User: The target is a DUF2059 domain-containing protein from Acinetobacter.

Target sequence: MKKFNQTLSCILLSVCSFSIFAQPATSTSVERAMELSDIKATLAQSQKEMRPVYDKQAEEMLKKIFNTLTLNAEQKKAAHQIADVTESFSNKLISDPKFLQMLKNTYMQTFTEEEVLANIQFLETPIGQSINKKNSLLMSKIMQNSMEMSSQMMQDPKIQKEVNQKIEKILMPLFEQKEKVNNGNIHAD

Starting minibinder sequence: VAAFMAGMAESNRLTDEAAELYQRYRESSDEEERERLLERVISLSTEALIKVALGVIEDLVAAM

Co-folded model of the target and the binder:
Amino acid sequence: MKKFNQTLSCILLSVCSFSIFAQPATSTSVERAMELSDIKATLAQSQKEMRPVYDKQAEEMLKKIFNTLTLNAEQKKAAHQIADVTESFSNKLISDPKFLQMLKNTYMQTFTEEEVLANIQFLETPIGQSINKKNSLLMSKIMQNSMEMSSQMMQDPKIQKEVNQKIEKILMPLFEQKEKVNNGNIHAD
Amino acid sequence: VAAFMAGMAESNRLTDEAAELYQRYRESSDEEERERLLERVISLSTEALIKVALGVIEDLVAAM
């Protein structure tokens, strides 16, 4: 009887003892979460997955600069070298201790200790690890597909016409208001 | 995805400017102007690739 009532009182006190203020994430817990995510290796792998985007960006840059529809052999070699520079810059940034410290500080400012501990528990499972590795691949694929979708939308005259009609509806009242002000000033003289 | 797409848009703008300056370089016979224009083309091209890389990294970090 006394142990049962004392257990109920402890449960009620524990519930009433919930902090009004969420506890900020600690350095130790955030470091553990970042270690479990393998954040440097994941970002580095994503750069390899994004390489086709860097190659395409470099080729389109050279086509514009040299005003050509097709690159010659030397220009294609230069595009690959520019993409090498882009990837090298990215890899240096993600390996920089200042960048990683910024990530850690941002996580500590964003998440509560309770949320980070829950994330750690998730990442310690095999399914959690599988999802974490696939998130990088998913984002890389979304960026590549979004680049292609944006290009297709710009090539579709129906979509462009629909956007132009909406912009016209918004801007025409403002243009008409500007004309009334200018005409009023002219007539006032 | 937003940071990547914004980085691509800014890269395209910088590249368009670089292309205009390269055309002026090809048309110029002033040695000092040609040198200044090439330096600008290189600088704009460098910034263009950096804007893409930063947008990619920002969106990848946000997904993690």

Model: Every structure and every effect on binding described here comes from computation, not from experiment.

User: Does F4Y together with D59E make the binder stick better?

Model: No, predicted binding is far worse. In the parent sequence, the binder's Phe4 lies against the target's Val53, Met143 and Met147, while binder Asp59 only grazes target Met139 and Met143. The variant has no reliable modelled placement. A hydroxyl may suit that greasy patch poorly, but either mutation could be responsible.

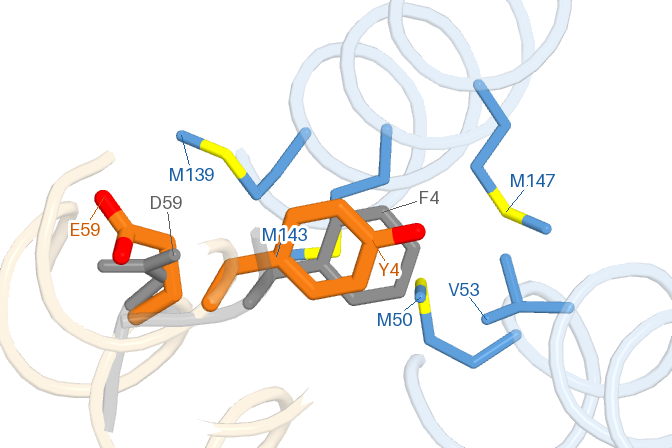
F4Y and D59E near target Val53, Met139, Met143 and Met147, with old side chains gray, new ones orange and target residues blue. Dashes in these pictures mark polar contacts in a single prediction; the text goes by what most predictions agree on, which may be fewer bonds.

User: Is the A19E variant a better binder than the parent sequence?

Model: No, it is predicted to be a far poorer one. Binder Ala19 touches target Lys64, and glutamate keeps that contact and adds target Ile65. The contacts do not explain the loss, especially as an acid beside a lysine would normally look attractive.

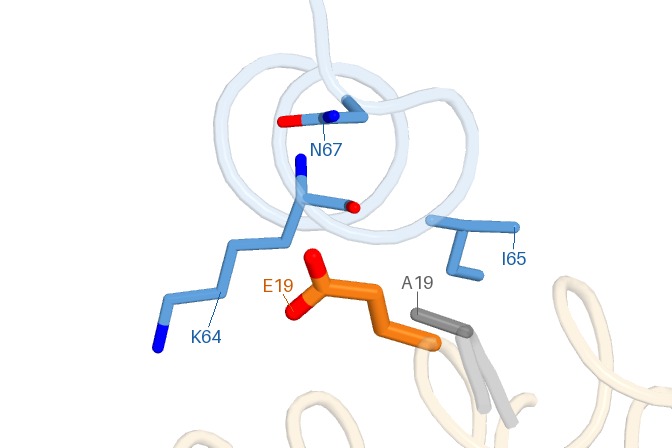
A19E beside target Lys64, Ile65 and Asn67.

User: Is L60H a favourable change?

Model: Yes, the prediction is favourable. Leu60, on the binder's second helix, rests against target Ser46, Met139 and Met143. Histidine keeps these, adds target Met50 and hydrogen-bonds to target Ser140. Elsewhere, binder Phe4 gains target Met50, Asp59 settles against target Met143, and the Ala48 backbone bonds to target Gln57. A polar ring probably suits this mix of serines and methionines. L60H joins the parent sequence.

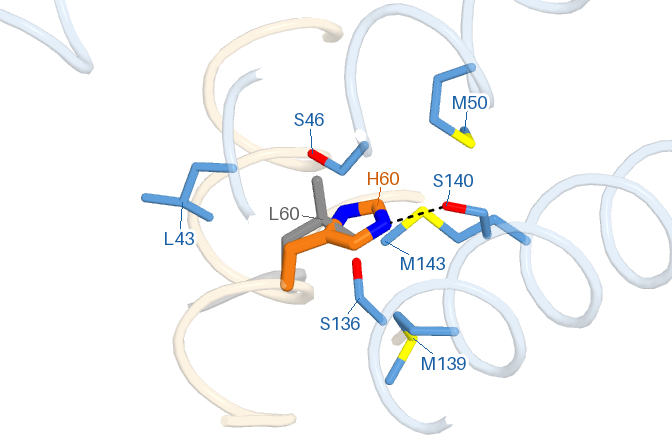
L60H among target Ser46, Met50, Met139, Ser140 and Met143.

User: Does R40K hurt binding?

Model: No, predicted binding is essentially unchanged. Neither arginine nor lysine at binder position 40 makes lasting contact with the target, and the positive charge is preserved. The parent sequence keeps Arg40.

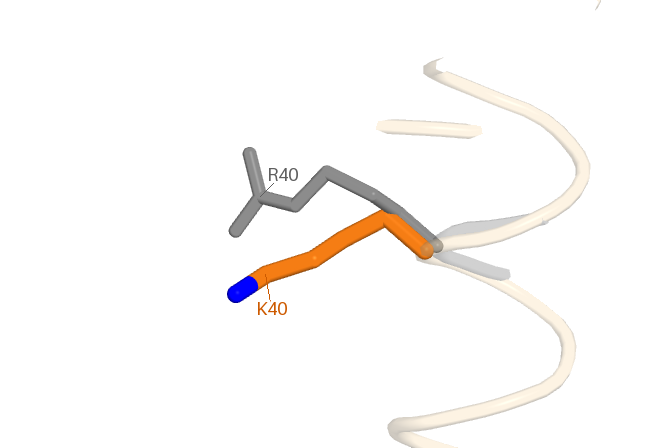
R40K, with no target residue close enough to be drawn.

User: Will Y22W with S45R let the binder engage the target more strongly?

Model: No, far less strongly, by the prediction. Binder Tyr22 sits against target Ile65 and Phe66, and binder Ser45 against target Met61. With both enlarged, no dependable arrangement of the complex emerges. Extra bulk, or a charge in hydrophobic surroundings, may be the problem, but the two effects cannot be separated.

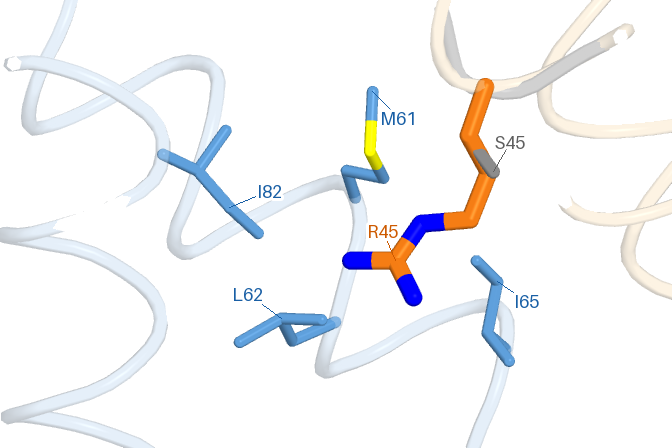
S45R laid onto the parent's pose, near target Met61, Leu62, Ile65 and Ile82.

User: What's H60Y likely to do to binding?

Model: Likely diminish it, according to the model. Tyrosine retains the neighbours of binder His60 and reaches target Ser136, with hydrogen bonds to the target backbone there and at Ser140. However, binder Val1 and Ala63 both lose target Met139. The longer side chain may fit at the expense of nearby packing, so His60 stays.

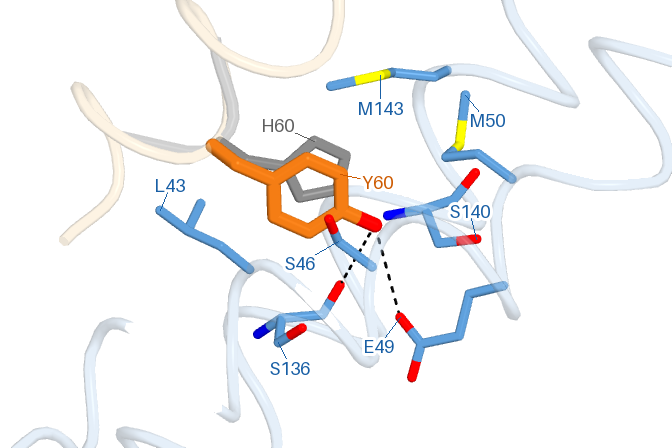
H60Y among target Ser46, Met50, Ser136, Ser140 and Met143.

User: Does L49S make the binder stick better?

Model: No, predicted binding stays roughly where it is. Binder Leu49 touches target Met61 and Ile82, whereas serine hydrogen-bonds to target Gln57. The binder's Ser11, Ala48 and Val52 lose their contacts with that glutamine, while its Ala53 gains target Tyr54. The gains and losses seem to cancel, and the mutation is not kept.

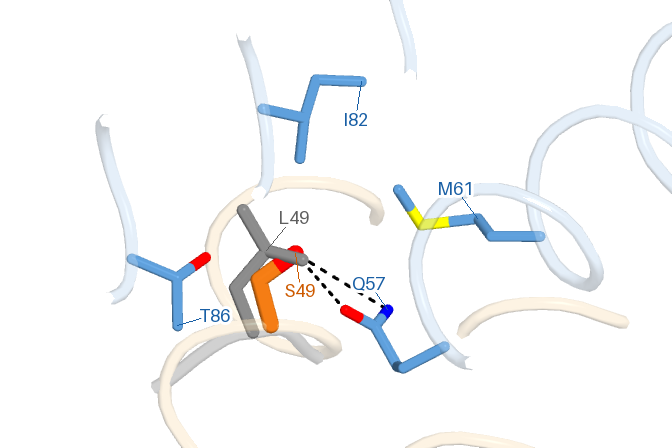
L49S near target Gln57, Met61, Ile82 and Thr86.

User: Is the D59S variant a better binder than the parent sequence?

Model: No, they are predicted to be on par. Binder Asp59 touches target Met143, and serine also reaches target Met139, with some reshuffling of contacts around binder Phe4, Ala48 and Leu49. The acid has no salt bridge to the target, which may be why it is dispensable. The parent sequence is unchanged.

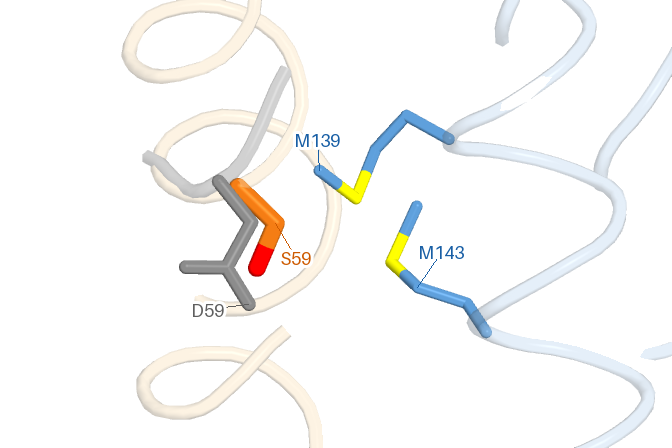
D59S beside target Met139 and Met143.

User: Is A63S a favourable change?

Model: It is predicted to be neutral. Alanine and serine at binder position 63 both touch target Met139, and the added hydroxyl finds no hydrogen bond to the target. Ala63 remains.

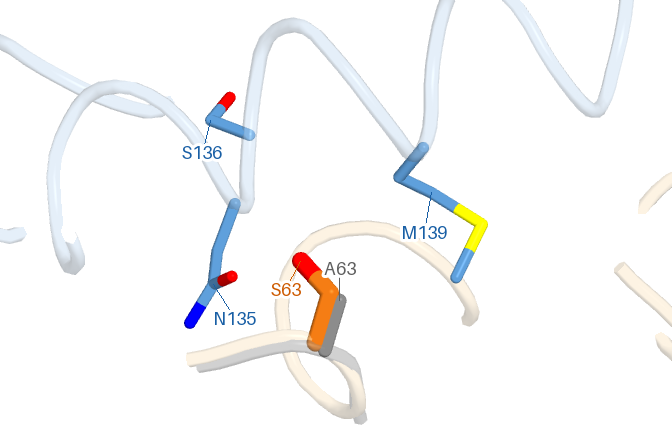
A63S near target Asn135, Ser136 and Met139.

User: Does F4V hurt binding?

Model: Yes, it weakens predicted binding. Phe4, on the binder's first helix, spans target Met50, Val53, Met143 and Met147, while valine reaches only Met143. Binder Met5 picks up target Met147, but binder Ala53 and Leu54 lose target Phe89. Valine is probably too small to cover this patch, and Phe4 stays.

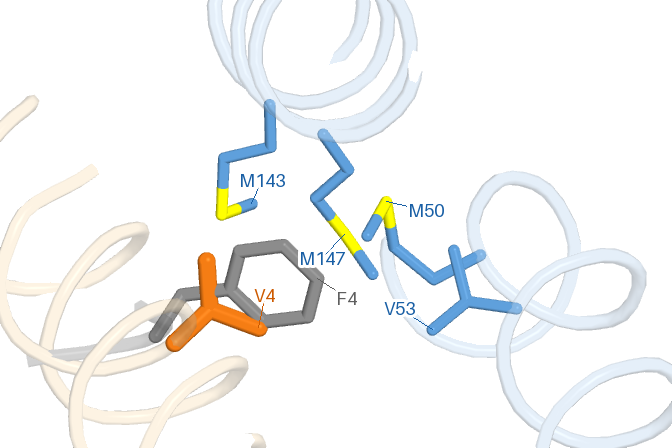
F4V facing target Met50, Val53, Met143 and Met147.

User: Will L49M let the binder engage the target more strongly?

Model: Yes, the model expects stronger binding. Methionine keeps binder Leu49's contacts with target Met61 and Ile82 and extends to target Tyr54, Gln57, Ala58 and Thr86. Target Gln57 loses its bond to the binder's Ala48 backbone, but gains one to binder Asn12 and a contact with binder Met8. The flexible, unbranched chain plausibly fills space that leucine and serine leave empty. L49M is carried forward.

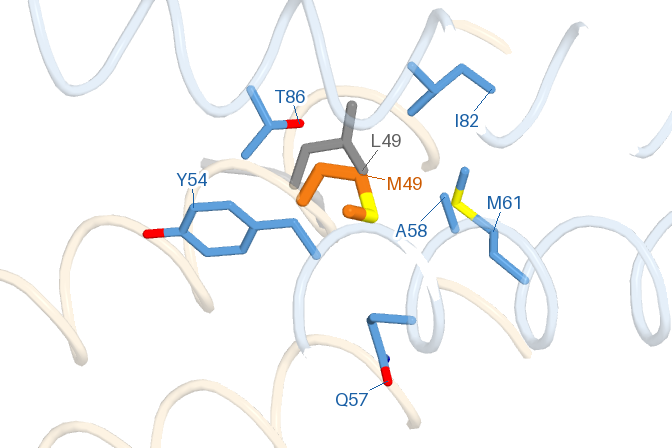
L49M among target Tyr54, Gln57, Ala58, Met61, Ile82 and Thr86.

User: What's M64L likely to do to binding?

Model: Likely nothing, going by the prediction. Met64, the binder's last residue, lies against target Ile39, Thr42 and Leu43, and leucine does the same. Either hydrophobic side chain appears to serve, and the parent sequence keeps methionine.

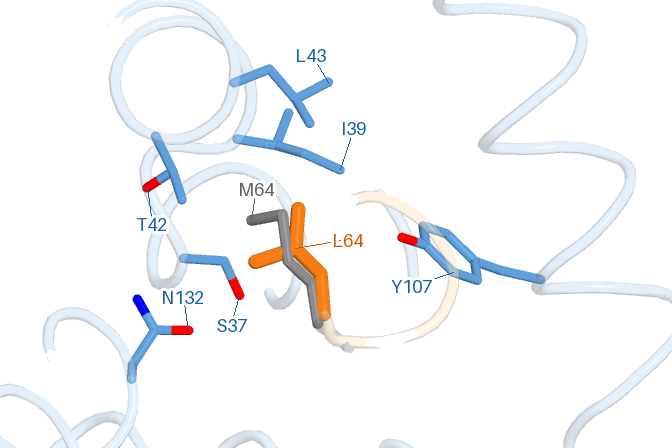
M64L near target Ile39, Thr42 and Leu43.

User: Does D59S combined with A63V make the binder stick better?

Model: No, computed binding hardly moves. Binder position 59 still touches target Met143 and position 63 still touches target Met139, while binder Ile57 gains target Ile94. Both mutated positions seem tolerant of these modest swaps, and neither mutation is adopted.

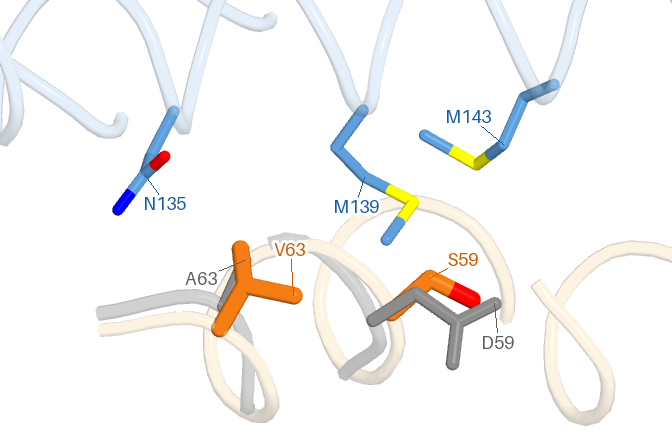
D59S and A63V beside target Asn135, Met139 and Met143.

User: Is the V56N variant a better binder than the parent sequence?

Model: No, it is a poorer binder in the prediction. Binder Val56 nestles against target Met50, Tyr54 and Met143. Asparagine keeps Met50 and hydrogen-bonds to Tyr54, but gives up Met143, and binder Leu54 loses target Phe89. Despite new contacts from binder Ile57 and His60, a polar amide seems a poor trade in this largely hydrophobic spot. Val56 is retained.

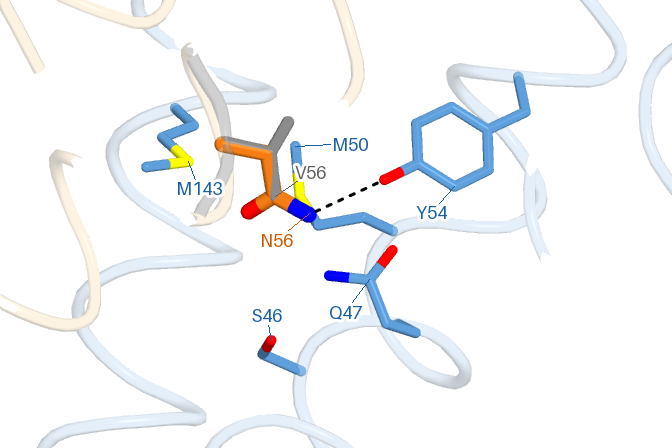
V56N near target Met50, Tyr54 and Met143.

User: Is M8I a favourable change?

Model: It is predicted to be neither favourable nor harmful. Binder Met8 touches target Gln57 and Met147, and the shorter isoleucine keeps only Met147. That suggests the glutamine contact from this position matters little. Met8 stays.

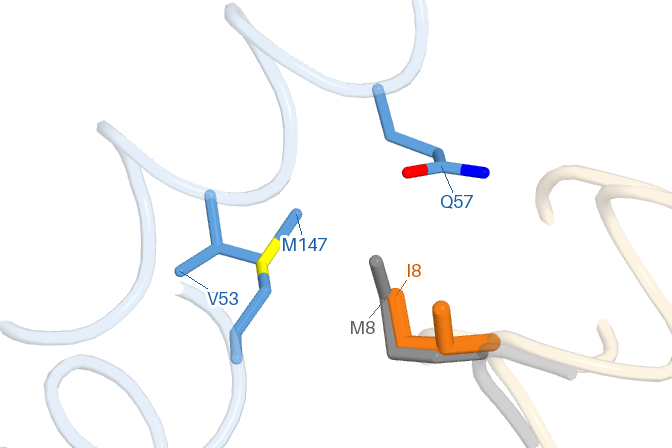
M8I near target Val53, Gln57 and Met147.

User: Does D16W together with A19Q hurt binding?

Model: No, the pair is predicted to help. Binder Asp16 forms a salt bridge with target Lys64, and tryptophan packs against that lysine instead. At binder position 19, glutamine keeps alanine's contact with Lys64 and adds target Ile65. Farther away, binder Ile57 gains target Ile94. Glutamate at 19 reaches the same residues yet fares badly, so lower negative charge here may matter, though neither mutation can be credited alone. Both enter the parent sequence.

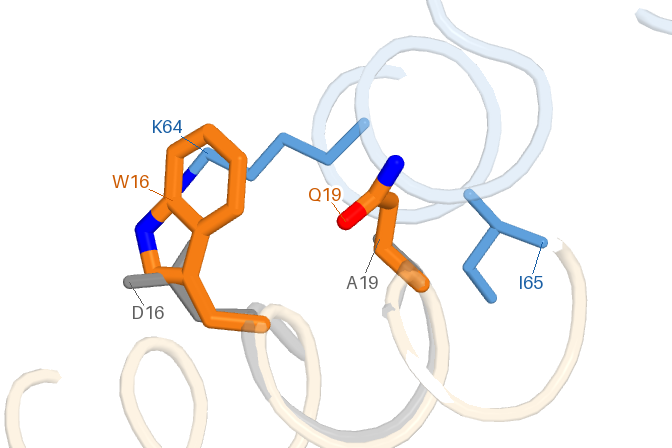
D16W and A19Q beside target Lys64 and Ile65.

User: Will V61A let the binder engage the target more strongly?

Model: No, about as strongly in the model. Binder Val61 touches target Leu43 and Leu103. Alanine keeps Leu103 and gains a backbone hydrogen bond to target Tyr107, while binder Val52, His60 and Ala63 each shed a contact. The new bond may offset the lost packing. The mutation is not kept.

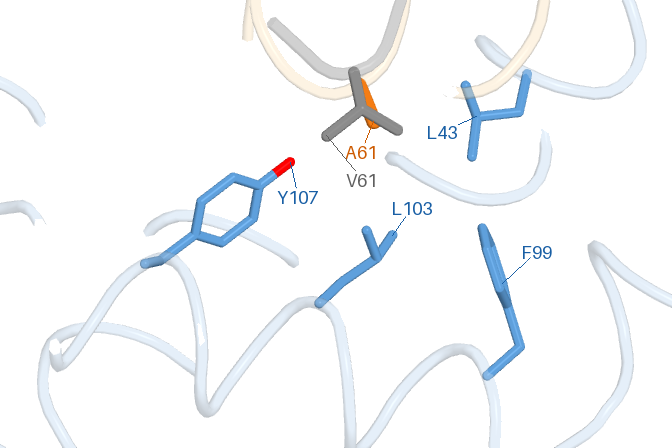
V61A near target Leu43, Phe99, Leu103 and Tyr107.

User: Which design comes out best, and what does this target want from a binder?

Model: The best design carries D16W, A19Q, L49M and L60H. Its predicted binding is far better than the starting design's, and its interface is modelled with confidence.

Final sequence: VAAFMAGMAESNRLTWEAQELYQRYRESSDEEERERLLERVISLSTEAMIKVALGVIEDHVAAM

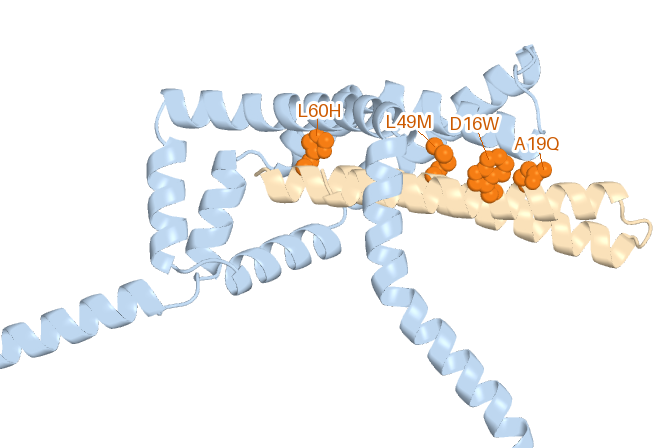
The whole final complex, with the target pale blue, the binder pale orange and side chains that differ from the start as orange spheres.

The predictions favour broad hydrophobic packing from both binder helices, with a few well-placed polar groups. The target's methionine-rich surface around Met50, Met143 and Met147 suits a large nonpolar ring at binder position 4 and a compact hydrophobe at 56. Histidine does best among the residues tried at binder position 60, where it can both pack and bond to target Ser140. Methionine does best at binder position 49, reaching from target Tyr54 to Thr86. Near target Lys64 and Ile65, the favoured binder pair is Trp16 with Gln19, even without the salt bridge.

Binder Ile50, Leu54 and Ile57 pack in the region of target Phe89, Ile94 and Phe99, and binder Ser11 and Asn12 bond to target Gln57, though none of these binder positions is tested by mutation. Binder positions 8, 40, 59, 61, 63 and 64 tolerate the modest changes tried.

The predictions argue against shrinking binder Phe4 to valine, putting asparagine at 56, enlarging His60 to tyrosine or placing glutamate at 19. They also disfavour the pairs F4Y with D59E and Y22W with S45R. A new hydrogen bond is not enough by itself to improve predicted binding when the surrounding packing suffers.